# Mutations at the interface between a minibinder and PdaC

The target was peptidoglycan-N-acetylmuramic acid deacetylase PdaC.

Target sequence: MFGIQLPVDIDTIHITRPNLYIDYPKIVRLGNIQVQQMINDDIMKSVDKMIKEQGYFQNPNTTMWGSYEVKTNERAVLSINLINDAYSGGAHGLTVMQGLTYDINTGTMYQLKDLFKPNSNYQRILSDIVRKQIKDRNIFVLGSFIGIKSNQDFYIADKALVLYFQLYELTSYAFGFPSFPISVYEIEDIIDQQSPLGKMIHL

Starting binder sequence: SGRYDAALDEALSFVEDEARETLKARLRAVLDEPGPTPEQALFLGRRIAEELADEGEDEADIERFLRIIEAIAEVIEEDRRR

Predicted starting complex, target first:
Amino acid sequence: MFGIQLPVDIDTIHITRPNLYIDYPKIVRLGNIQVQQMINDDIMKSVDKMIKEQGYFQNPNTTMWGSYEVKTNERAVLSINLINDAYSGGAHGLTVMQGLTYDINTGTMYQLKDLFKPNSNYQRILSDIVRKQIKDRNIFVLGSFIGIKSNQDFYIADKALVLYFQLYELTSYAFGFPSFPISVYEIEDIIDQQSPLGKMIHL
Amino acid sequence: SGRYDAALDEALSFVEDEARETLKARLRAVLDEPGPTPEQALFLGRRIAEELADEGEDEADIERFLRIIEAIAEVIEEDRRR
Repeated sequence: MFGIQLPVDIDTIHITRPNLYIDYPKIVRLGNIQVQQMINDDIMKSVDKMIKEQGYFQNPNTTMWGSYEVKTNERAVLSINLINDAYSGGAHGLTVMQGLTYDINTGTMYQLKDLFKPNSNYQRILSDIVRKQIKDRNIFVLGSFIGIKSNQDFYIADKALVLYFQLYELTSYAFGFPSFPISVYEIEDIIDQQSPLGKMIHL
Repeated sequence: SGRYDAALDEALSFVEDEARETLKARLRAVLDEPGPTPEQALFLGRRIAEELADEGEDEADIERFLRIIEAIAEVIEEDRRR
């Protein structure tokens, strides 16, 4: 193994339905067809969940505009953000972001806890880092910051774990999606070496 | 406005004080803005319900929370129709 992995090929799929215009990624030309299908099915299920939860079927006047960003496509790691804007009337819309991180060799979708060694106390350690950044960046939070969730939203960008919060989860609407990049080298001692984060450290 | 404060206090009465005030602040950030929508209220409410379930809160308490959020969303819907 030489640590060089070509990026996977991605096509954009366009969904067009009444009041709904969503672009989402589809992995194509992957050597392992079963892994390709696993990842593509999971992405599609995530898009369908966003459509359902943001009110498309409950209010016929809801309009949706979906897009995506590729945050990492290297070292057999694919980390993407799905972004879905929904407008159902009122002063502004409701935007949801969903970070999805996959191992391209296995098709495994990683949760936050899967990035760290067992019993690593990752939730407290990451919460302390986020709390320091909130203070250093003068971020005004709703209520108080009591810590991240065990399954906090994240994506991987190069050599950083990026924790982020949905609208109204940490800050008011005007602040958008607050994000907290954390260098893999800052948390190296708790990272599972076999995880997507471990792959960013050593190759 | 505080229009929903009593309902939110009731909806979150089972939650520990510090966490309750934070969840209330998040919900008020949606509900006290000009022109909230039922879709926004329901989405945030359902996301909070998932967080409460993940923390091991009682299912009956979470269901009651959601029913109160749904009632608030109905009030918002009636306001929208005017």

All structures and outcomes described here are computational predictions, and none was measured in an experiment.

## The contact faces of helices 2 and 3

Trial 1 introduced F43H into helix 3 of the binder, and the modelled interface deteriorated sharply relative to the starting design, the first incumbent (the best design so far). F43 had rested against target L94 and V96, and histidine reached the same two residues. The loss therefore probably reflected the character of the ring, since a smaller, polar imidazole is a poorer partner for aliphatic side chains than a phenyl group.

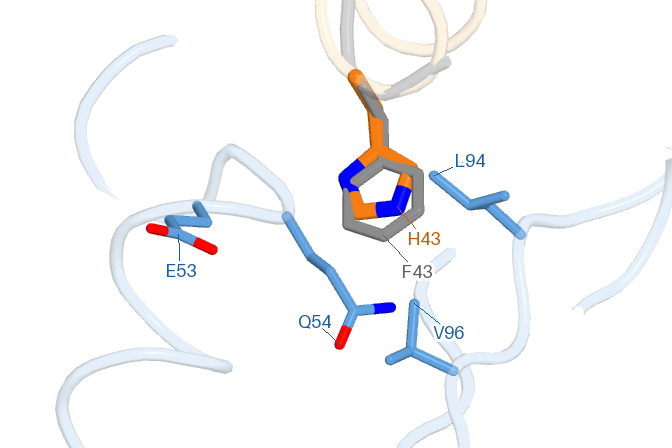
F43H beside target E53, Q54, L94 and V96, with the old side chain in gray, the new one in orange and target residues in blue. Each close-up shows one of several predicted models, with close polar atoms joined by dashes; the text follows the consensus of the predictions, so the two can differ.

In trial 2, T22L in binder helix 2 underperformed the incumbent in silico. Threonine had hydrogen-bonded to both the backbone and the side chain of target S144, whereas leucine offered only a nonpolar contact with target I146. Binder E18 also lost its bond to target S144, and binder R26 its packing against target L142. The new contact apparently could not compensate for these losses.

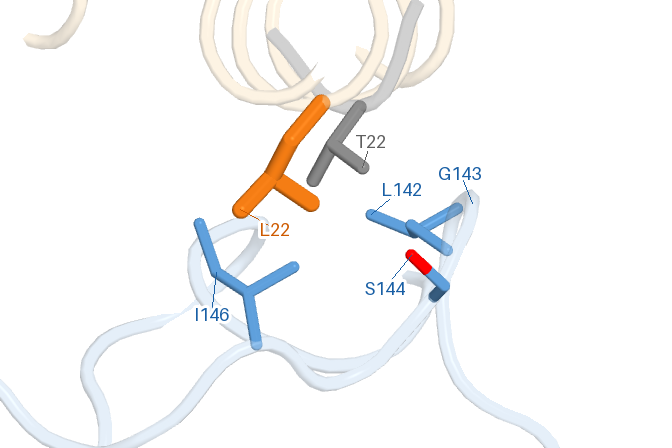
T22L with target L142, G143, S144 and I146.

Trial 3 tested T22N, which performed about as well as the incumbent in silico and was not retained. Asparagine kept the hydrogen bond to the backbone of target S144, though not the one to its side chain. Elsewhere, binder E50 gained a salt bridge to target K49. The contrast with leucine suggested that a small polar residue bonded to the loop backbone was sufficient here.

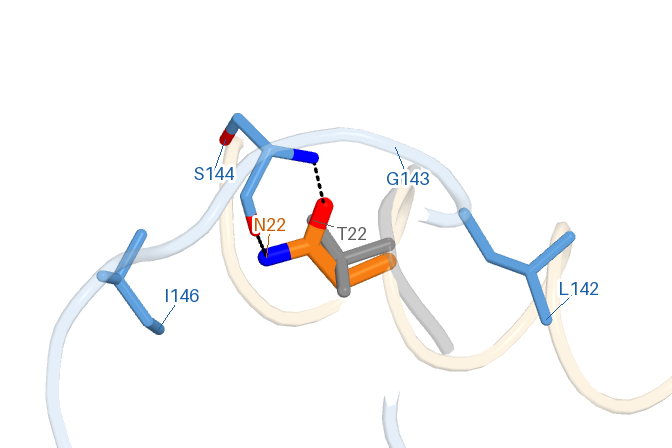
T22N next to target L142, G143, S144 and I146.

The helix 3 mutation R47K, in trial 4, left the modelled interface about as good as before, and the incumbent stayed. Arginine had formed salt bridges with target D153 and E169 and lain against target Q166, while lysine made no persistent contact. The contacts did not explain why this cost so little, although relief of repulsion from the nearby target K149 may have contributed.

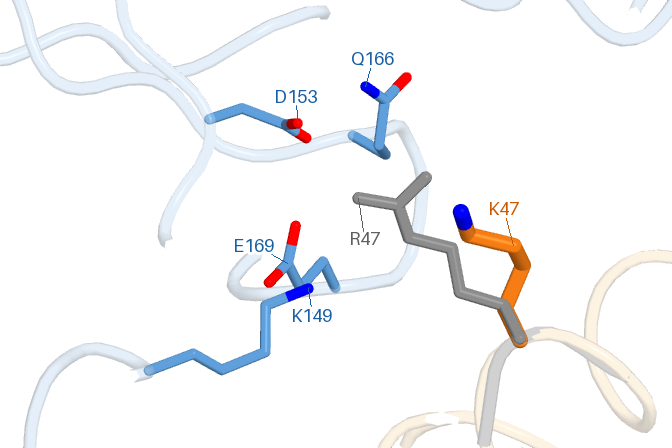
R47K among target K149, D153, Q166 and E169.

With T22Y in trial 5, the modelled interface deteriorated. Tyrosine lay against target I146 and hydrogen-bonded to the backbone of target E169, but gave up both of threonine's bonds to target S144. As with leucine, binder E18 lost its bond to that serine and binder R26 its packing against target L142. The salt bridge from binder R47 to target E169 also disappeared. Across the three replacements, performance held only when position 22 stayed bonded to target S144, suggesting that this mattered more than added bulk.

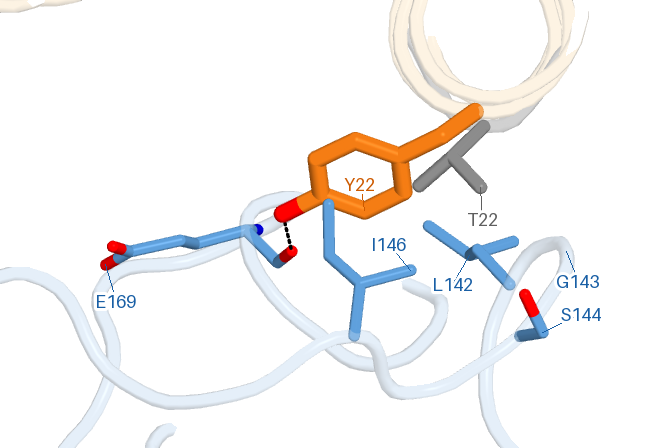
T22Y with target L142, G143, S144, I146 and E169.

Trial 6 placed R46K in helix 3 and produced no appreciable change in silico. Arginine had only grazed target E53, whereas lysine settled against it and formed a salt bridge. Surface ion pairs often gain little over the same charges in water, which may explain the result. The mutation was not carried forward.

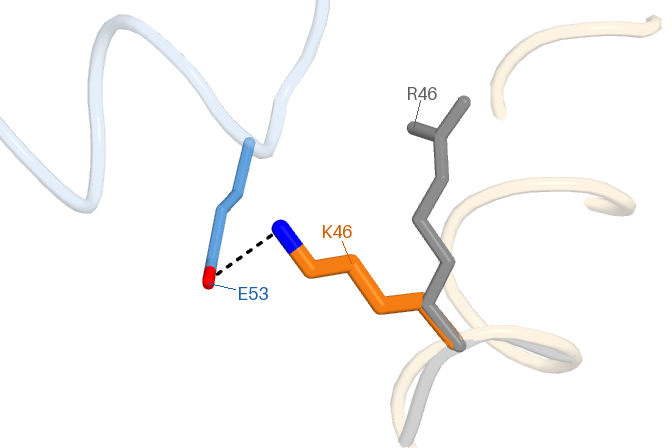
R46K beside target E53.

Trial 7 combined V30L in helix 2 with F43D, and the pair underperformed the incumbent by a wide margin in silico. V30 had contacted target Y168, and F43 had covered target L94 and V96. The variant could not be placed reliably on the target, so its contacts were unknown. A carboxylate facing two hydrophobic residues was a plausible cause, consistent with F43H, but the effect of V30L was not separated.

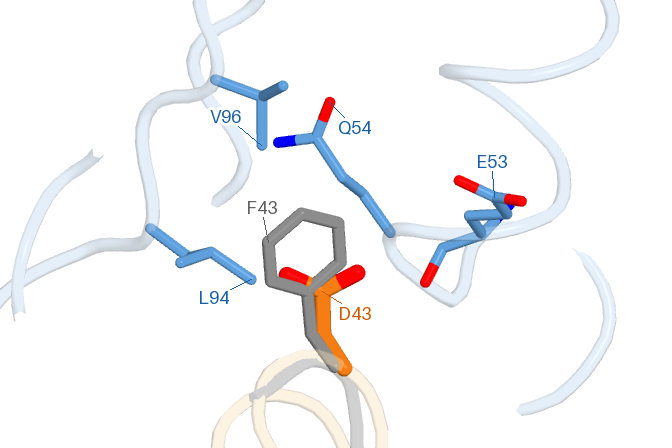
F43D overlaid on the earlier design's pose, with target E53, Q54, L94 and V96.

In trial 8, V30G and F43N were introduced together, and the modelled interface deteriorated severely. Again, no dependable binding arrangement emerged. Glycine removed the side chain that had met target Y168 and tends to destabilize helices, while asparagine replaced an aromatic ring with a short polar group. Either mutation, or both, could have been responsible.

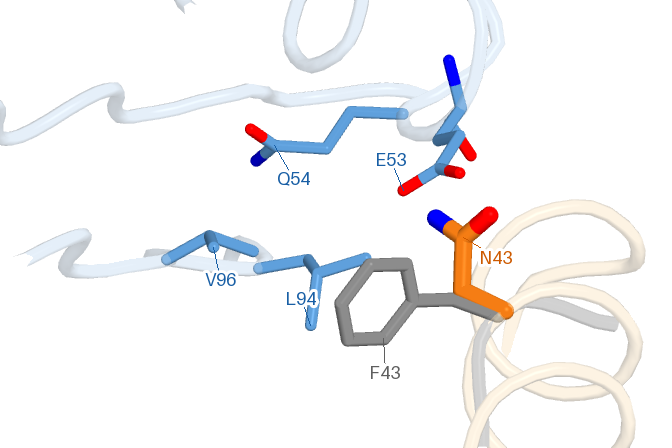
F43N superimposed on the earlier design's pose, with target E53, Q54, L94 and V96.

## Helix 4 and the ends of helix 3

Trial 9 made R80Y in binder helix 4, and the variant roughly matched the incumbent in silico without replacing it. Arginine had hydrogen-bonded to the backbone of target S88, while tyrosine only brushed target G89 and G90. A close approach of like charges, binder E50 and target E53, also disappeared. The arginine bond seemed dispensable in this setting.

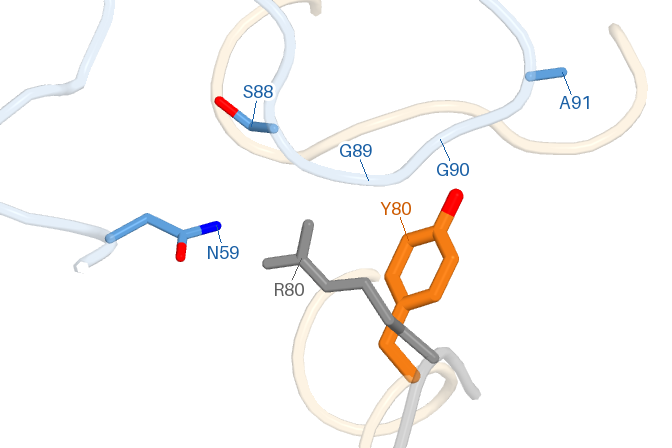
R80Y near target N59, S88, G89, G90 and A91.

In trial 10, E39L near the start of helix 3 underperformed in silico. Glutamate had hydrogen-bonded to target N59 and rested against target S88, whereas leucine, whose side chain cannot form such a bond, contacted target G55. The backbone bond between binder G35 and target A91 was lost too, as was the salt bridge from binder R47 to target E169. The glutamate may thus have helped to seat neighboring parts of the binder.

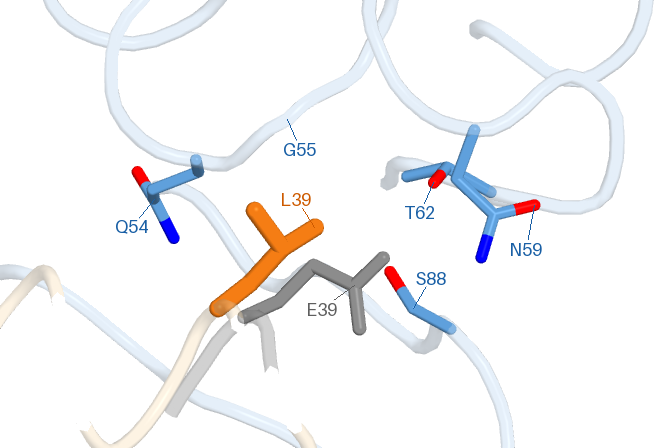
E39L with target Q54, G55, N59, T62 and S88.

Trial 11 introduced E55Y at the other end of helix 3, and the modelled interface improved, making this variant the incumbent. Glutamate had made no lasting target contact, and tyrosine only lightly touched target I146. Elsewhere, binder F43 gained packing against target Q166, and binder R47 against target E169. Binder D54 exchanged its hydrogen bond to target N151 for one to the backbone of target S150.

Two close pairs of negative charges also disappeared: binder E50 with target E53, and binder E51 with target E169. An uncharged ring plausibly suited the neighborhood of an isoleucine better than a carboxylate did. With so slight a direct contact, however, the benefit may have come partly from a better seating of the whole helix.

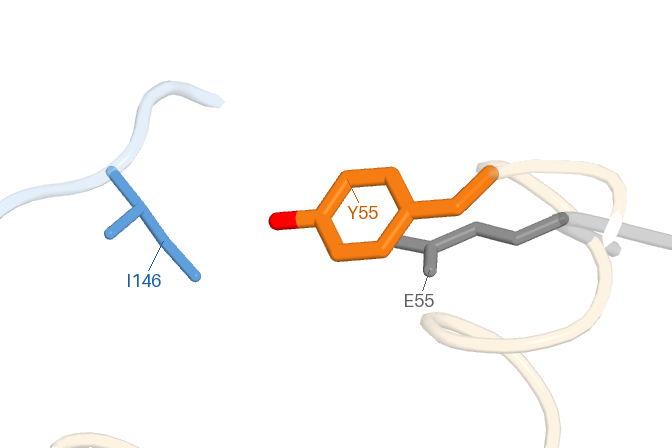
E55Y beside target I146.

## Helix 2, the connecting loop and helix 3

In trial 12, E33R in the loop between binder helices 2 and 3 underperformed the new incumbent in silico. Glutamate had both packed against target Y168 and hydrogen-bonded to it, while arginine made only glancing contact with target H92 and Y168. The site appeared to prefer a carboxylate, which can accept a hydrogen bond from a tyrosine hydroxyl, over a longer, positively charged donor.

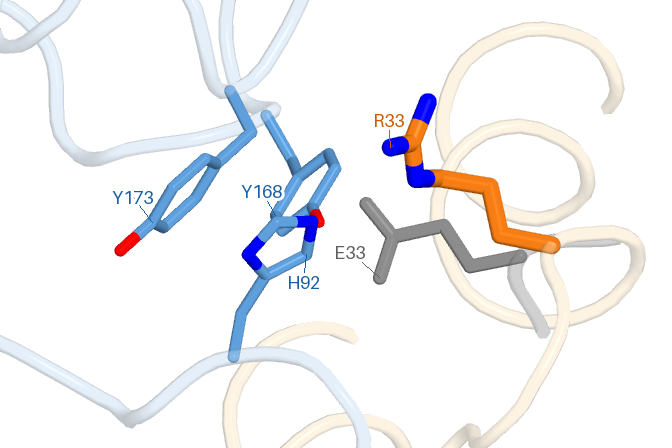
E33R with target H92, Y168 and Y173.

Trial 13 paired V30R with R46E, and the modelled interface deteriorated greatly. In the incumbent, V30 lay against target Y168 and R46 hydrogen-bonded to the backbone of target E53. The variant's placement was too uncertain to assign contacts. A charge at a nonpolar packing site and an acid next to a target glutamate were both plausible liabilities, but the trial did not distinguish them.

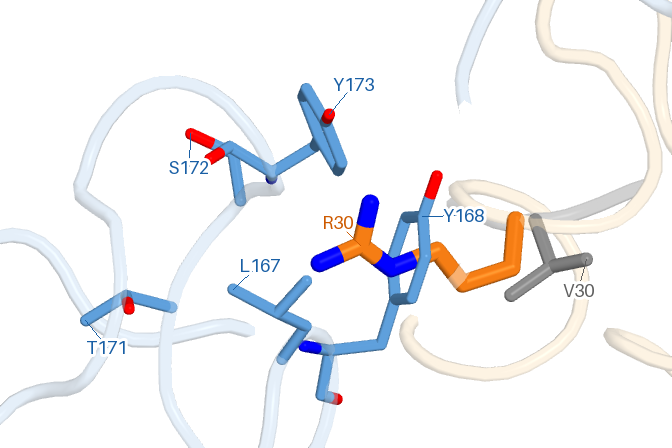
V30R overlaid on the earlier design's pose, with target L167, Y168, T171, S172 and Y173.

Trial 14 combined A19I and V30F in helix 2, and the pair outperformed the incumbent in silico. Both were carried forward alongside E55Y. Alanine had scarcely reached target I146, whereas isoleucine packed against it, and phenylalanine took over valine's contact with target Y168. Binder E39, Q40 and F43 gained packing against target N59, L94 and E53, respectively. In exchange, binder A29, F43 and R47 lost packing against target Y168, Q166 and E169, respectively. Larger hydrophobic side chains probably covered the target's isoleucine and tyrosine more fully, although neither mutation could be credited alone.

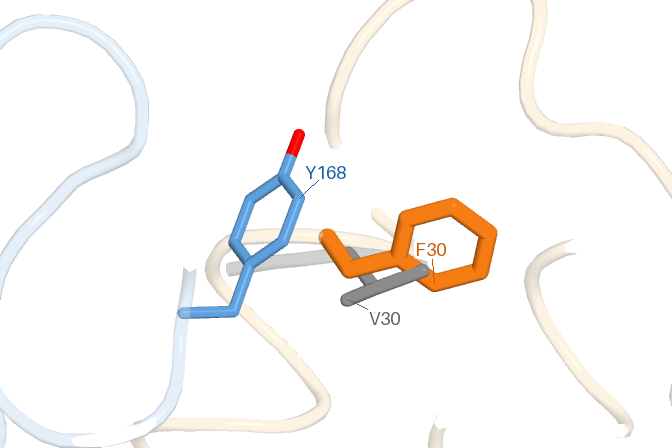
V30F beside target Y168.

In trial 15, D54F in helix 3 heavily underperformed the updated incumbent in silico. Aspartate had hydrogen-bonded to both the backbone and the side chain of target S150. Phenylalanine lost both bonds and instead leaned against target N151. This polar stretch of the target apparently needed a hydrogen-bonding partner and offered little reward for a large nonpolar ring.

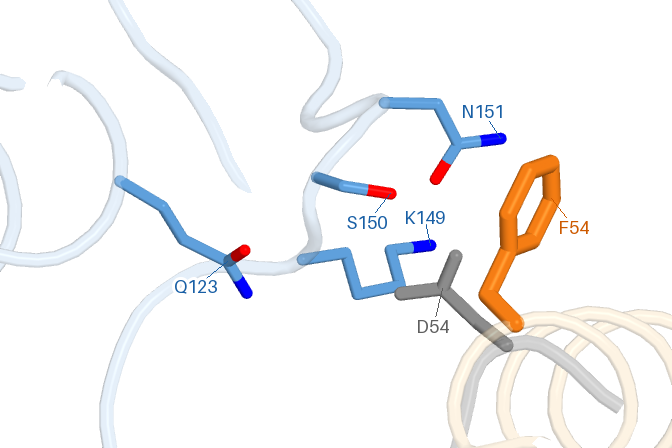
D54F with target Q123, K149, S150 and N151.

With P34I and T37H together in the binder loop, in trial 16, the modelled interface deteriorated sharply, and the incumbent stayed. Proline had only skimmed target A91, and threonine target S88, G89 and G90. Isoleucine now packed against target Y168, while histidine lay against target S88 and G89 and hydrogen-bonded to the backbones of target G89 and H92. Binder A29, E39 and R80 also gained contacts with target Y168, G55 and N59, respectively.

Against these gains, binder E33 lost its hydrogen bond to target H92, binder G35 its backbone bond to target A91, and binder E39 its packing against target S88. Removing the rigid proline, adding the bulky histidine, or both may have reshaped a loop whose original contacts were worth more than the new ones.

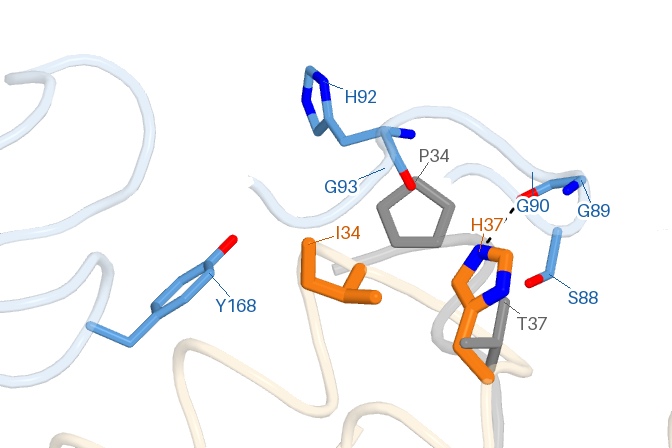
T37H and P34I with target S88, G89, G90, H92, G93 and Y168.

## The interface as a whole

The best design was that of trial 14, carrying A19I, V30F and E55Y. It far outperformed the starting design in silico, and its interface was predicted with confidence.

Final binder sequence: SGRYDAALDEALSFVEDEIRETLKARLRAFLDEPGPTPEQALFLGRRIAEELADYGEDEADIERFLRIIEAIAEVIEEDRRR

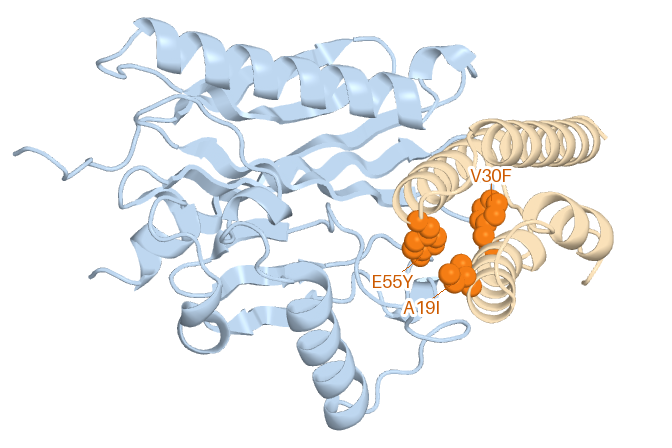
The final complex, with the target in pale blue, the binder in pale orange and side chains that differ from the start as orange spheres.

The predictions favored a binder that covered three nonpolar sites on the target. Binder F43 lay over target L94 and V96, binder F30 and L44 met target Y168, and binder I19 and Y55 packed against target I146. Aromatic or sizeable aliphatic side chains suited these positions, although I19 and F30 were supported only as a pair.

Around those sites, the predictions favored hydrogen-bonding partners for the target's loops. These were a small polar residue, threonine or asparagine, at binder position 22 for target S144, glutamate at 33 for target H92 and Y168, glutamate at 39 for target N59, and aspartate at 54 for target S150. They also appeared to favor a loop that kept binder G35 bonded to the backbone of target A91. Binder positions 46, 47 and 80 were more tolerant, accepting lysine, lysine and tyrosine, respectively.

The changes to avoid, according to the predictions, were polar or charged residues at binder position 43, charge reversal at 33, and bulky, largely nonpolar side chains at 22, 39 or 54. Added packing was favored where it met nonpolar target surface and left the surrounding hydrogen bonds in place.